The target is a C-type lysozyme inhibitor domain-containing protein from Methylobacillus.

Target sequence: MKHVSLMLLCCLPLGACHSGSGPQARLYQCESGGVAQVAYTQDKAVLQYQENTHTLTQAISASGARYRNDALEWWSKGDEATLFTDDHGNAGDILDRCRHVPHH

Starting minibinder sequence: SEEEEQQEELMPLLERALREGMWDEAKDSIEKLTSYVKRKPGSPLAIRIAIFIPKVIIKYILP

The two are predicted to dock like this:
Amino acid sequence: MKHVSLMLLCCLPLGACHSGSGPQARLYQCESGGVAQVAYTQDKAVLQYQENTHTLTQAISASGARYRNDALEWWSKGDEATLFTDDHGNAGDILDRCRHVPHH
Amino acid sequence: SEEEEQQEELMPLLERALREGMWDEAKDSIEKLTSYVKRKPGSPLAIRIAIFIPKVIIKYILP
Repeated sequence: MKHVSLMLLCCLPLGACHSGSGPQARLYQCESGGVAQVAYTQDKAVLQYQENTHTLTQAISASGARYRNDALEWWSKGDEATLFTDDHGNAGDILDRCRHVPHH
Repeated sequence: SEEEEQQEELMPLLERALREGMWDEAKDSIEKLTSYVKRKPGSPLAIRIAIFIPKVIIKYILP
């Protein structure tokens, strides 16, 4: 019986202990049944929607905050937000309607 | 100009708001576009805006 039985696993146990859910992220409940998480900065929104992450850049709006990229637009005002497609830089169709989940 | 770019982008946003029944956004867009027309009457963009607003209202609100 040698001490080779010590070589049980090379697998790193370190799986990432925690993703930083940033303290600025907001949680939204959507009509699709899913949820959205959005972290806002001064000129960007990082949207997690349907297990995908999208980086969106602030765009002009009459009211609220509008963020878009080549695929999506996230527009928020108060507790409400609407997700649109981006149709080659044109206003797209509504993909989902979401509402901010209040803290408790 | 940056102000003209803002107004030009607000026009399709107004149309989308009217199409989708987003009445608060439509109202806010109309207010900003109308404010521009009052500040720059007779400019080519102001004339385009003055024609555009009633056109999209008729298209999406009046049967």

All structures and binding effects described here are computed predictions rather than measurements.

What happens when the binder's first helix takes the swaps E5V/Q6V/L13M? The variant is predicted to be damaging. In the starting design, binder Q6 rests against target I60, binder E5 grazes it, and binder L13 lies against target R66. Valine favors helices less than the residues it replaces, which may matter, but the variant cannot be placed reliably on the target, so its contacts are unknown.

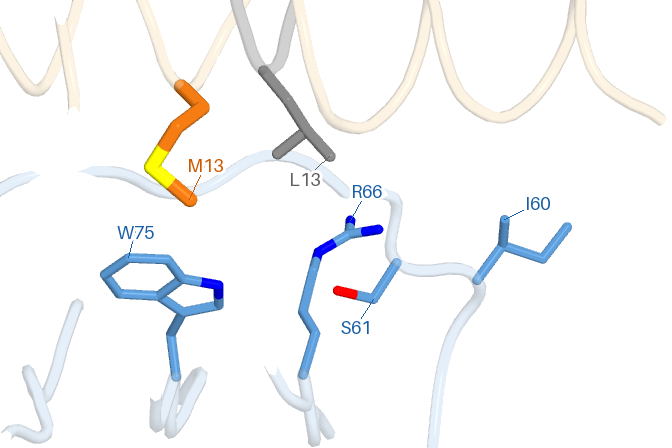
L13M is shown near target I60, R66 and W75, with the old side chain gray, the new one orange and target residues blue. The close-ups each come from a single predicted structure, whose polar contacts are dashed; only those that persist from model to model count as bonds in the text.

How do aromatic rings fare across the first two helices, as in L13Y/R16Y/E25F? They are predicted to be damaging, and no dependable binding arrangement emerges. Binder R16 had formed a salt bridge with target E73, and binder E25 a hydrogen bond with target S63. Tyrosine cannot supply that charge, nor phenylalanine that bond, which may explain the loss.

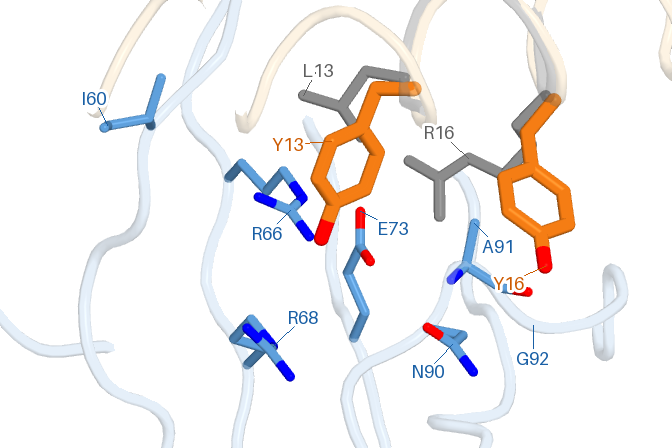
R16Y and L13Y are laid onto the earlier design's pose, near target R66, E73 and A91.

What about Q6M/L10W/E20M, all in the first helix? This too is predicted to be damaging. Binder Q6 and L10 had met target I60, with L10 also reaching target S61 and A62, while binder E20 lay against target I94. Tryptophan may be too bulky for the leucine's place, though the modelled complex is too uncertain to tell.

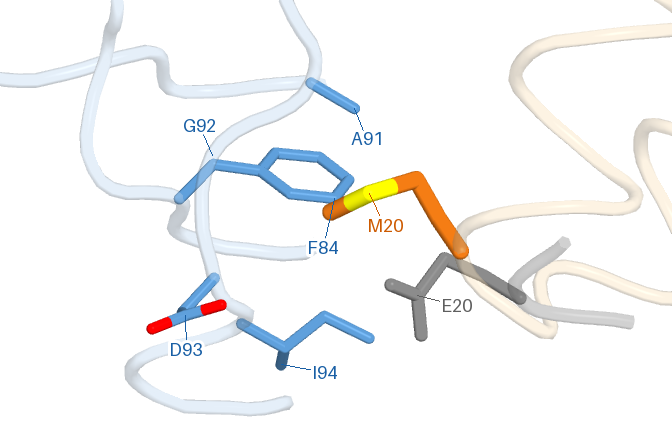
E20M appears with target F84, D93 and I94.

Does Q6E/E20N/K32A make a difference? It is predicted to be tolerated, faring about the same as the start, which remains the best design so far. Binder E6 still meets target I60, and binder N20 keeps target I94 while removing a negative charge near target D93. In the second helix, the short A32 only brushes target A62. A gain and a loss may cancel, or each swap may matter little.

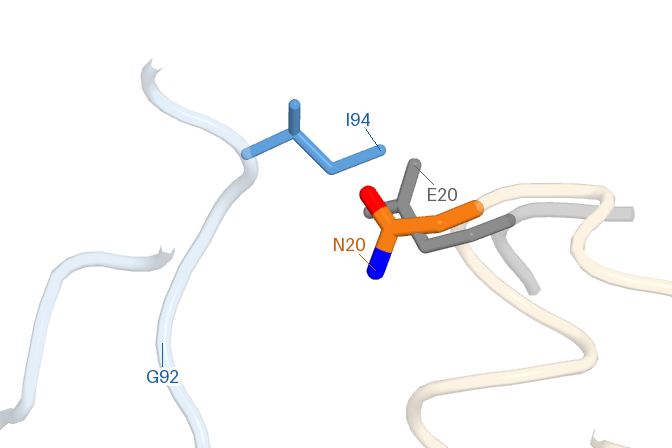
E20N is shown beside target G92 and I94.

What follows from R19G/M22Q/D28S, around the loop joining the first two helices? The combination is predicted to be damaging, with no trustworthy placement. Binder R19 had hydrogen-bonded to the backbone of target G92, binder M22 lay against target W75 and F84, and binder D28 bonded to target S63 and K77. Smaller or more polar replacements plausibly give up these interactions.

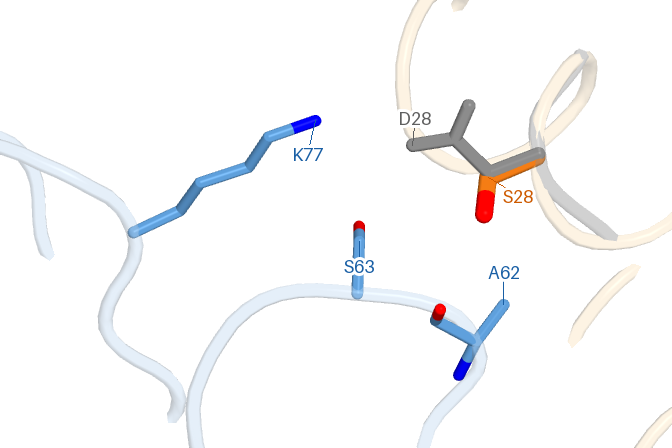
D28S is laid onto the earlier design's pose, near target A62, S63 and K77.

How does the binder respond to L13I/S29H/K32V? The variant is predicted to be strongly advantageous and becomes the best design so far. In the second helix, S29 had scarcely reached target A62, whereas H29 hydrogen-bonds to that residue's backbone and fits against target S61, A62 and W75. Binder I13 keeps target R66 and adds W75, while binder V32 stays on target A62.

There are costs: binder L10 leaves target A62, and binder E25 loses its hydrogen bond to target S63, though it now touches target K77. Fuller coverage of the tryptophan and the new backbone bond probably outweigh them, but no swap can be credited alone.

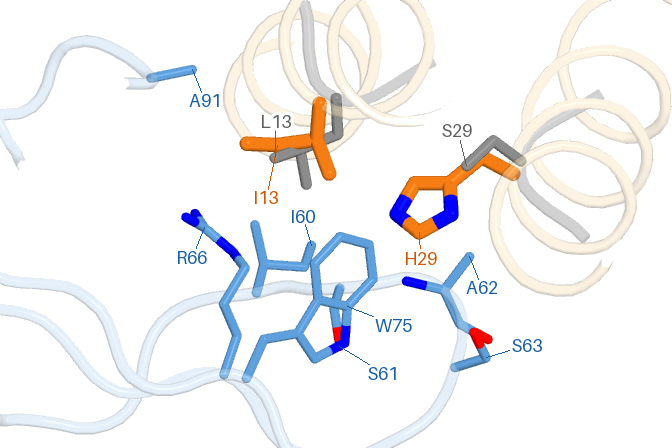
L13I and S29H are shown among target S61, A62, R66 and W75.

What does Q6E/E20N/I61V do on this new background? It is predicted to be advantageous, and all three swaps are carried forward. Binder E6 and N20 preserve the contacts with target I60 and I94, and binder position 61, in the third helix, has no lasting target contact before or after. Relief of repulsion near target D93 may help, although the same first two swaps brought no net gain alongside K32A.

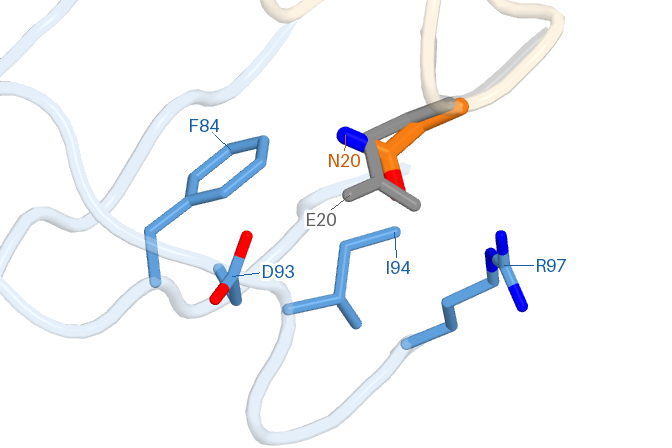
E20N appears near target F84, D93, I94 and R97.

Where do the hydrophobic swaps E6V/H29F/V32I lead? They are predicted to be severely damaging, and the binder's position becomes uncertain. Binder E6 had touched target I60, and binder V32 target A62. Phenylalanine keeps a ring at binder position 29 but lacks histidine's nitrogens, so losing the hydrogen bond to target A62 is one plausible cause.

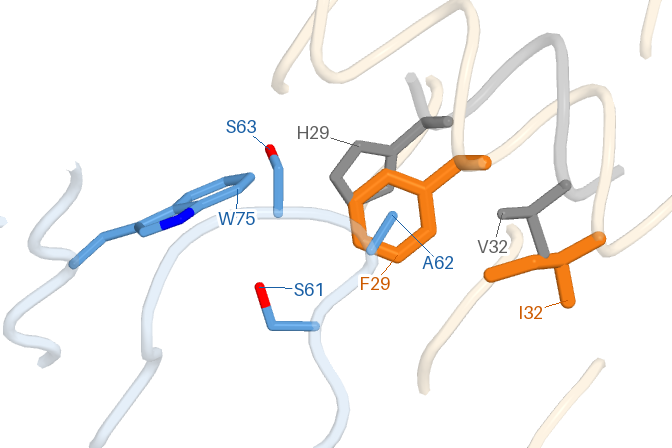
H29F and V32I are shown with target S61, A62, S63 and W75.

What is the effect of N20R/G21D/H29I? It is predicted to be highly damaging. Binder R20 still meets target I94, and D21 in the binder's loop makes no sustained contact. Binder I29 touches target A62 but lacks histidine's backbone bond and its reach to target S61 and W75.

Elsewhere, target R66 switches its salt bridge from binder E9 to E25, binder I13 leaves target W75, and binder R19 loses its bond to target G92. The disturbance seems to spread across the interface.

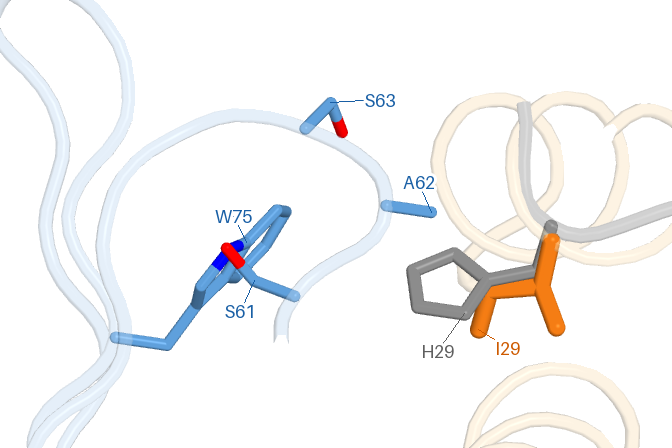
H29I is shown beside target S61, A62 and W75.

How does N20R/E25L/D28S compare with the best design so far? It is predicted to be very damaging, and the complex cannot be modelled with confidence. Binder N20 had touched target I94, binder E25 lay against target W75 and K77, and binder D28 formed a salt bridge with that lysine. Removing both acids beside a positive charge is probably costly, even with binder H29 retained.

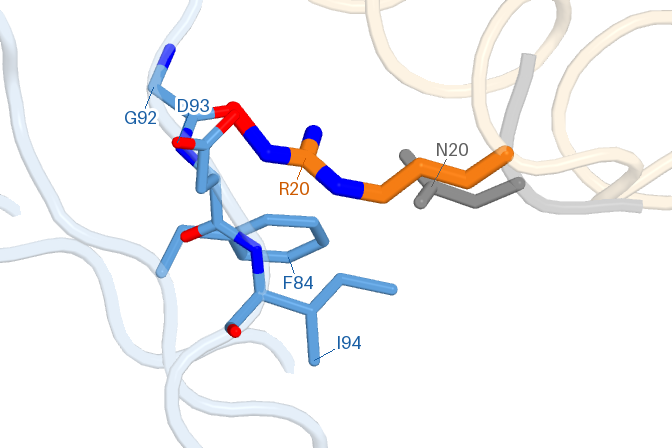
N20R appears with target G92, D93 and I94.

What if E6Q/H29S/V61I returns three positions to their starting residues? The reversal is predicted to be severely damaging and leaves the binding arrangement unresolved. Glutamine at binder position 6 had met target I60 just as glutamate does, and binder position 61 made no regular contact. Suspicion therefore falls on serine, which is probably too short to span target A62 and W75 as histidine does.

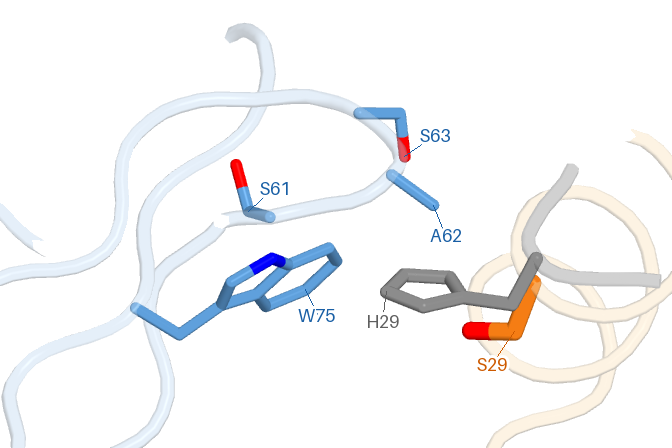
H29S is shown near target A62, S63 and W75.

What comes of R19S/M22V/H29Q? This variant is predicted to be highly damaging. Binder S19 gives up arginine's bond to target G92 and the salt bridge it now makes with target D93. Binder V22 meets target F84 and I94 but not W75, and binder Q29 keeps only a touch on target A62.

Binder I13 also leaves target W75, and binder E9 loses its salt bridge to target R66. New hydrogen bonds from binder N20 to the backbone of target G92 and I94 apparently cannot compensate.

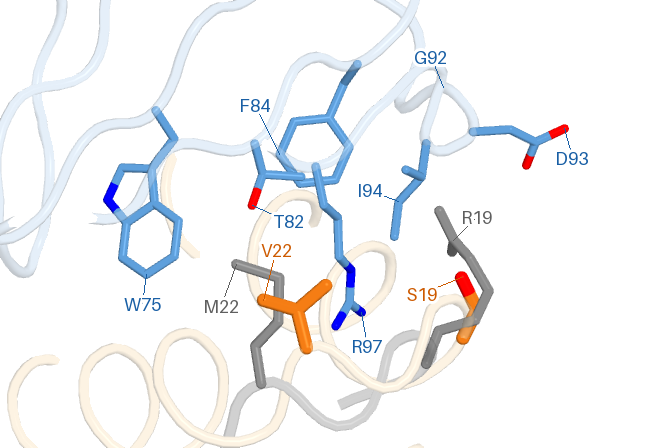
M22V and R19S are shown among target W75, F84, D93 and I94.

How do the swaps R19E/H29I/V32K play out? They are predicted to be strongly damaging. Binder K32 retains target A62, but binder I29 again lacks the backbone bond and the contact with target W75. Binder E19 disengages from target G92 and D93, as might be expected when an acid replaces an aspartate's positive partner.

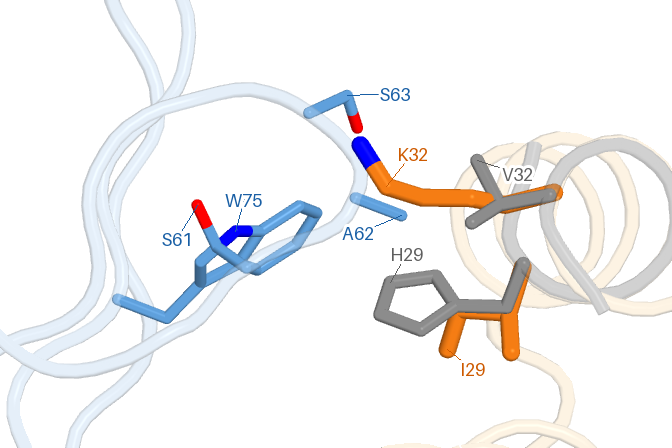
H29I and V32K appear beside target S61, A62, S63 and W75.

What happens with P12I/R19M/M22L, in the first helix and the loop after it? The set is predicted to be very damaging. Binder P12 had only skimmed target A91, and I12 settles against target N90. However, binder M19 loses arginine's polar interactions, and binder L22 keeps target F84 without W75. Like valine, branched leucine may be unable to bridge both rings as flexible methionine does.

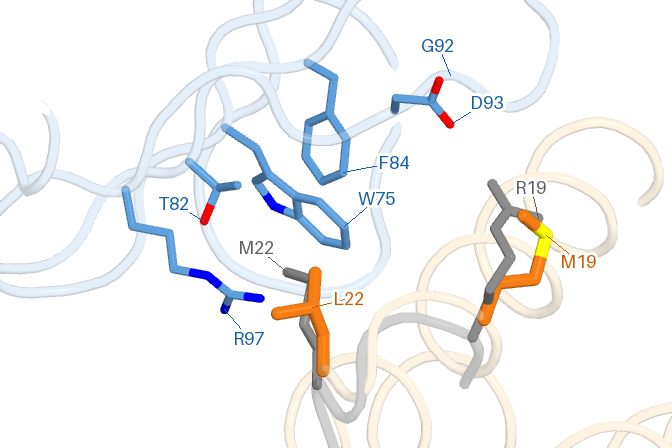
M22L and R19M are shown with target W75, F84, G92 and D93.

And what of E2K/K38R/P63Q, in the first helix, second helix and tail? The variant is predicted to be advantageous and becomes the best design so far. None of these positions holds a target contact before or after. Binder H29 gains a contact with target S63 and binder D28 loses one with target A62, but these small shifts do not explain the improvement.

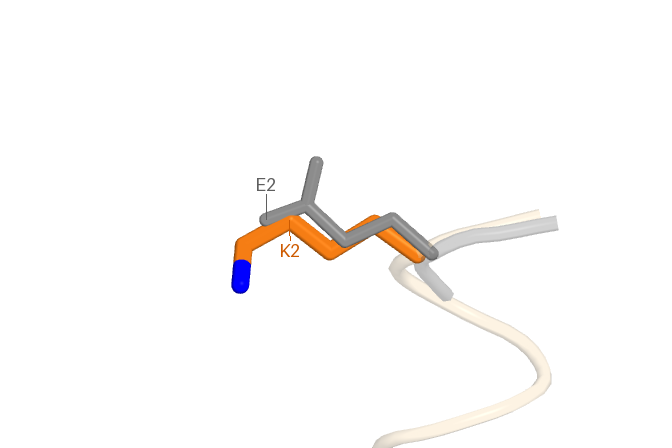
E2K is shown with no target residue close enough to draw.

How does E6K/R16K/D28L fare? It is predicted to be severely damaging, with no reliable fit to the target. Binder E6 had rested on target I60. Lysine keeps the charge at binder position 16 but may not reproduce arginine's pairing with target E73 while lying against target F84 and A91. Leucine at binder position 28 can form neither aspartate's hydrogen bond to target S63 nor its salt bridge to target K77.

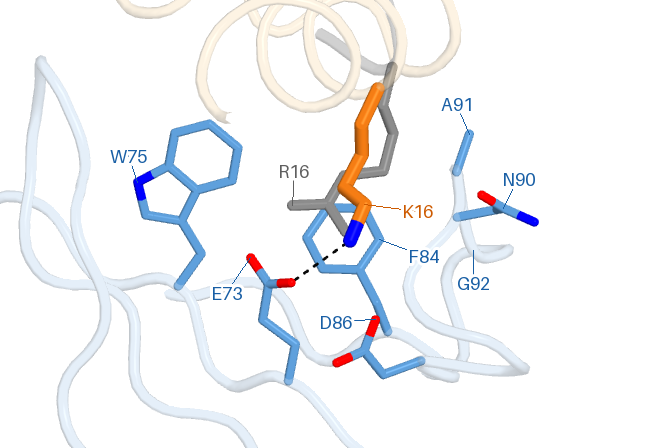
R16K appears among target E73, F84 and A91.

What does I13Q/R16G/E25W bring? It is predicted to be highly damaging, and its contacts cannot be assigned. Glutamine puts a polar group where binder I13 met target R66 and W75, glycine removes the side chain that paired with target E73, and tryptophan adds bulk where binder E25 lay by target S63, W75 and K77. Any of these could contribute.

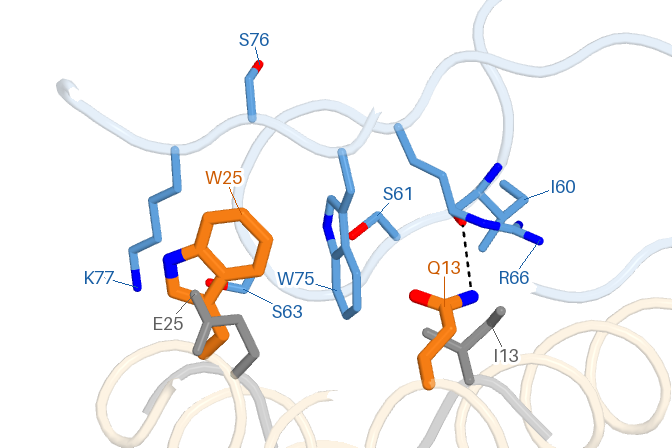
I13Q and E25W are shown near target R66, W75 and K77.

What is the outcome of E9Y/M22L/D28Y? These swaps are predicted to be strongly damaging, leaving the placement in doubt. Binder E9 and D28 had formed salt bridges with target R66 and K77, respectively, which neutral tyrosines cannot replace. M22L may again cost the contact with target W75.

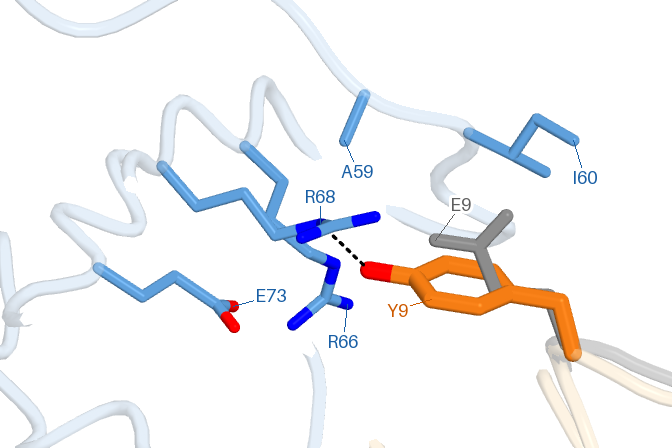
E9Y is shown beside target I60, R66 and R68.

How does the first helix take L10W/R16A/N20I? The variant is predicted to be very damaging and yields no credible arrangement. Binder L10 had fitted against target I60 and S61, and binder N20 against target I94. Crowding by tryptophan is possible, and alanine cannot replace the salt bridge between binder R16 and target E73.

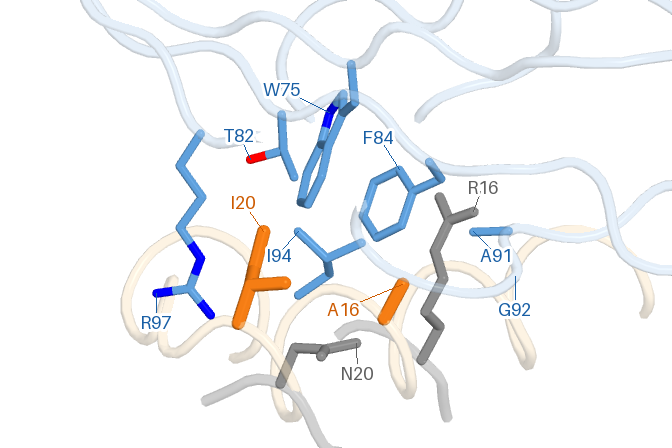
R16A and N20I appear with target F84, A91 and I94.

The best design overall carries E2K/Q6E/L13I/E20N/S29H/K32V/K38R/I61V/P63Q. Together these swaps are predicted to be strongly advantageous over the start, and the interface is modelled with confidence.

Final sequence: SKEEEEQEELMPILERALRNGMWDEAKDHIEVLTSYVRRKPGSPLAIRIAIFIPKVIIKYVLQ

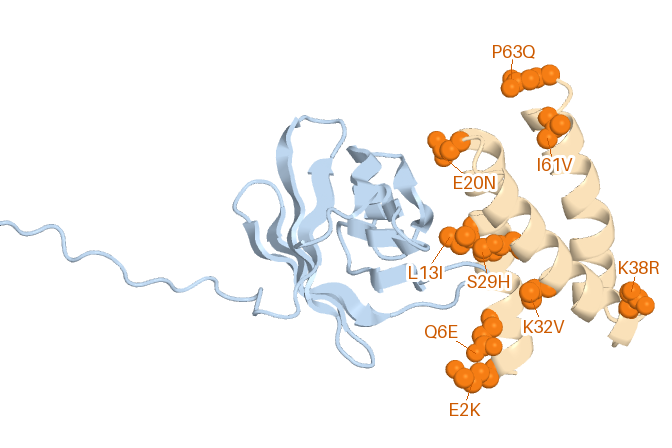
The whole final complex is shown with the target pale blue, the binder pale orange and side chains that differ from the start as orange spheres.

The predictions favor a binder that surrounds target W75 and holds the target loop from I60 to S63. Histidine at binder position 29 serves both roles, offering a ring and a hydrogen bond to the backbone of target A62. Isoleucine suits binder position 13, and methionine at binder position 22 spans target W75 and F84. Binder L10 and V32 supply modest hydrophobic side chains along the loop, with binder E6 resting on target I60.

Around this center, the predictions favor matched charges: binder E9, R16, R19 and D28 pair with target R66, E73, D93 and K77, respectively. They also favor glutamate at binder position 25, beside target K77, and neutral asparagine at binder position 20, against target I94. They argue against replacing the histidine, exchanging the methionine for a branched residue, stripping out salt bridges or adding large aromatics at binder positions 9, 10, 13, 16, 25 and 28. Because the swaps always came in groups, these preferences for single positions remain inferences.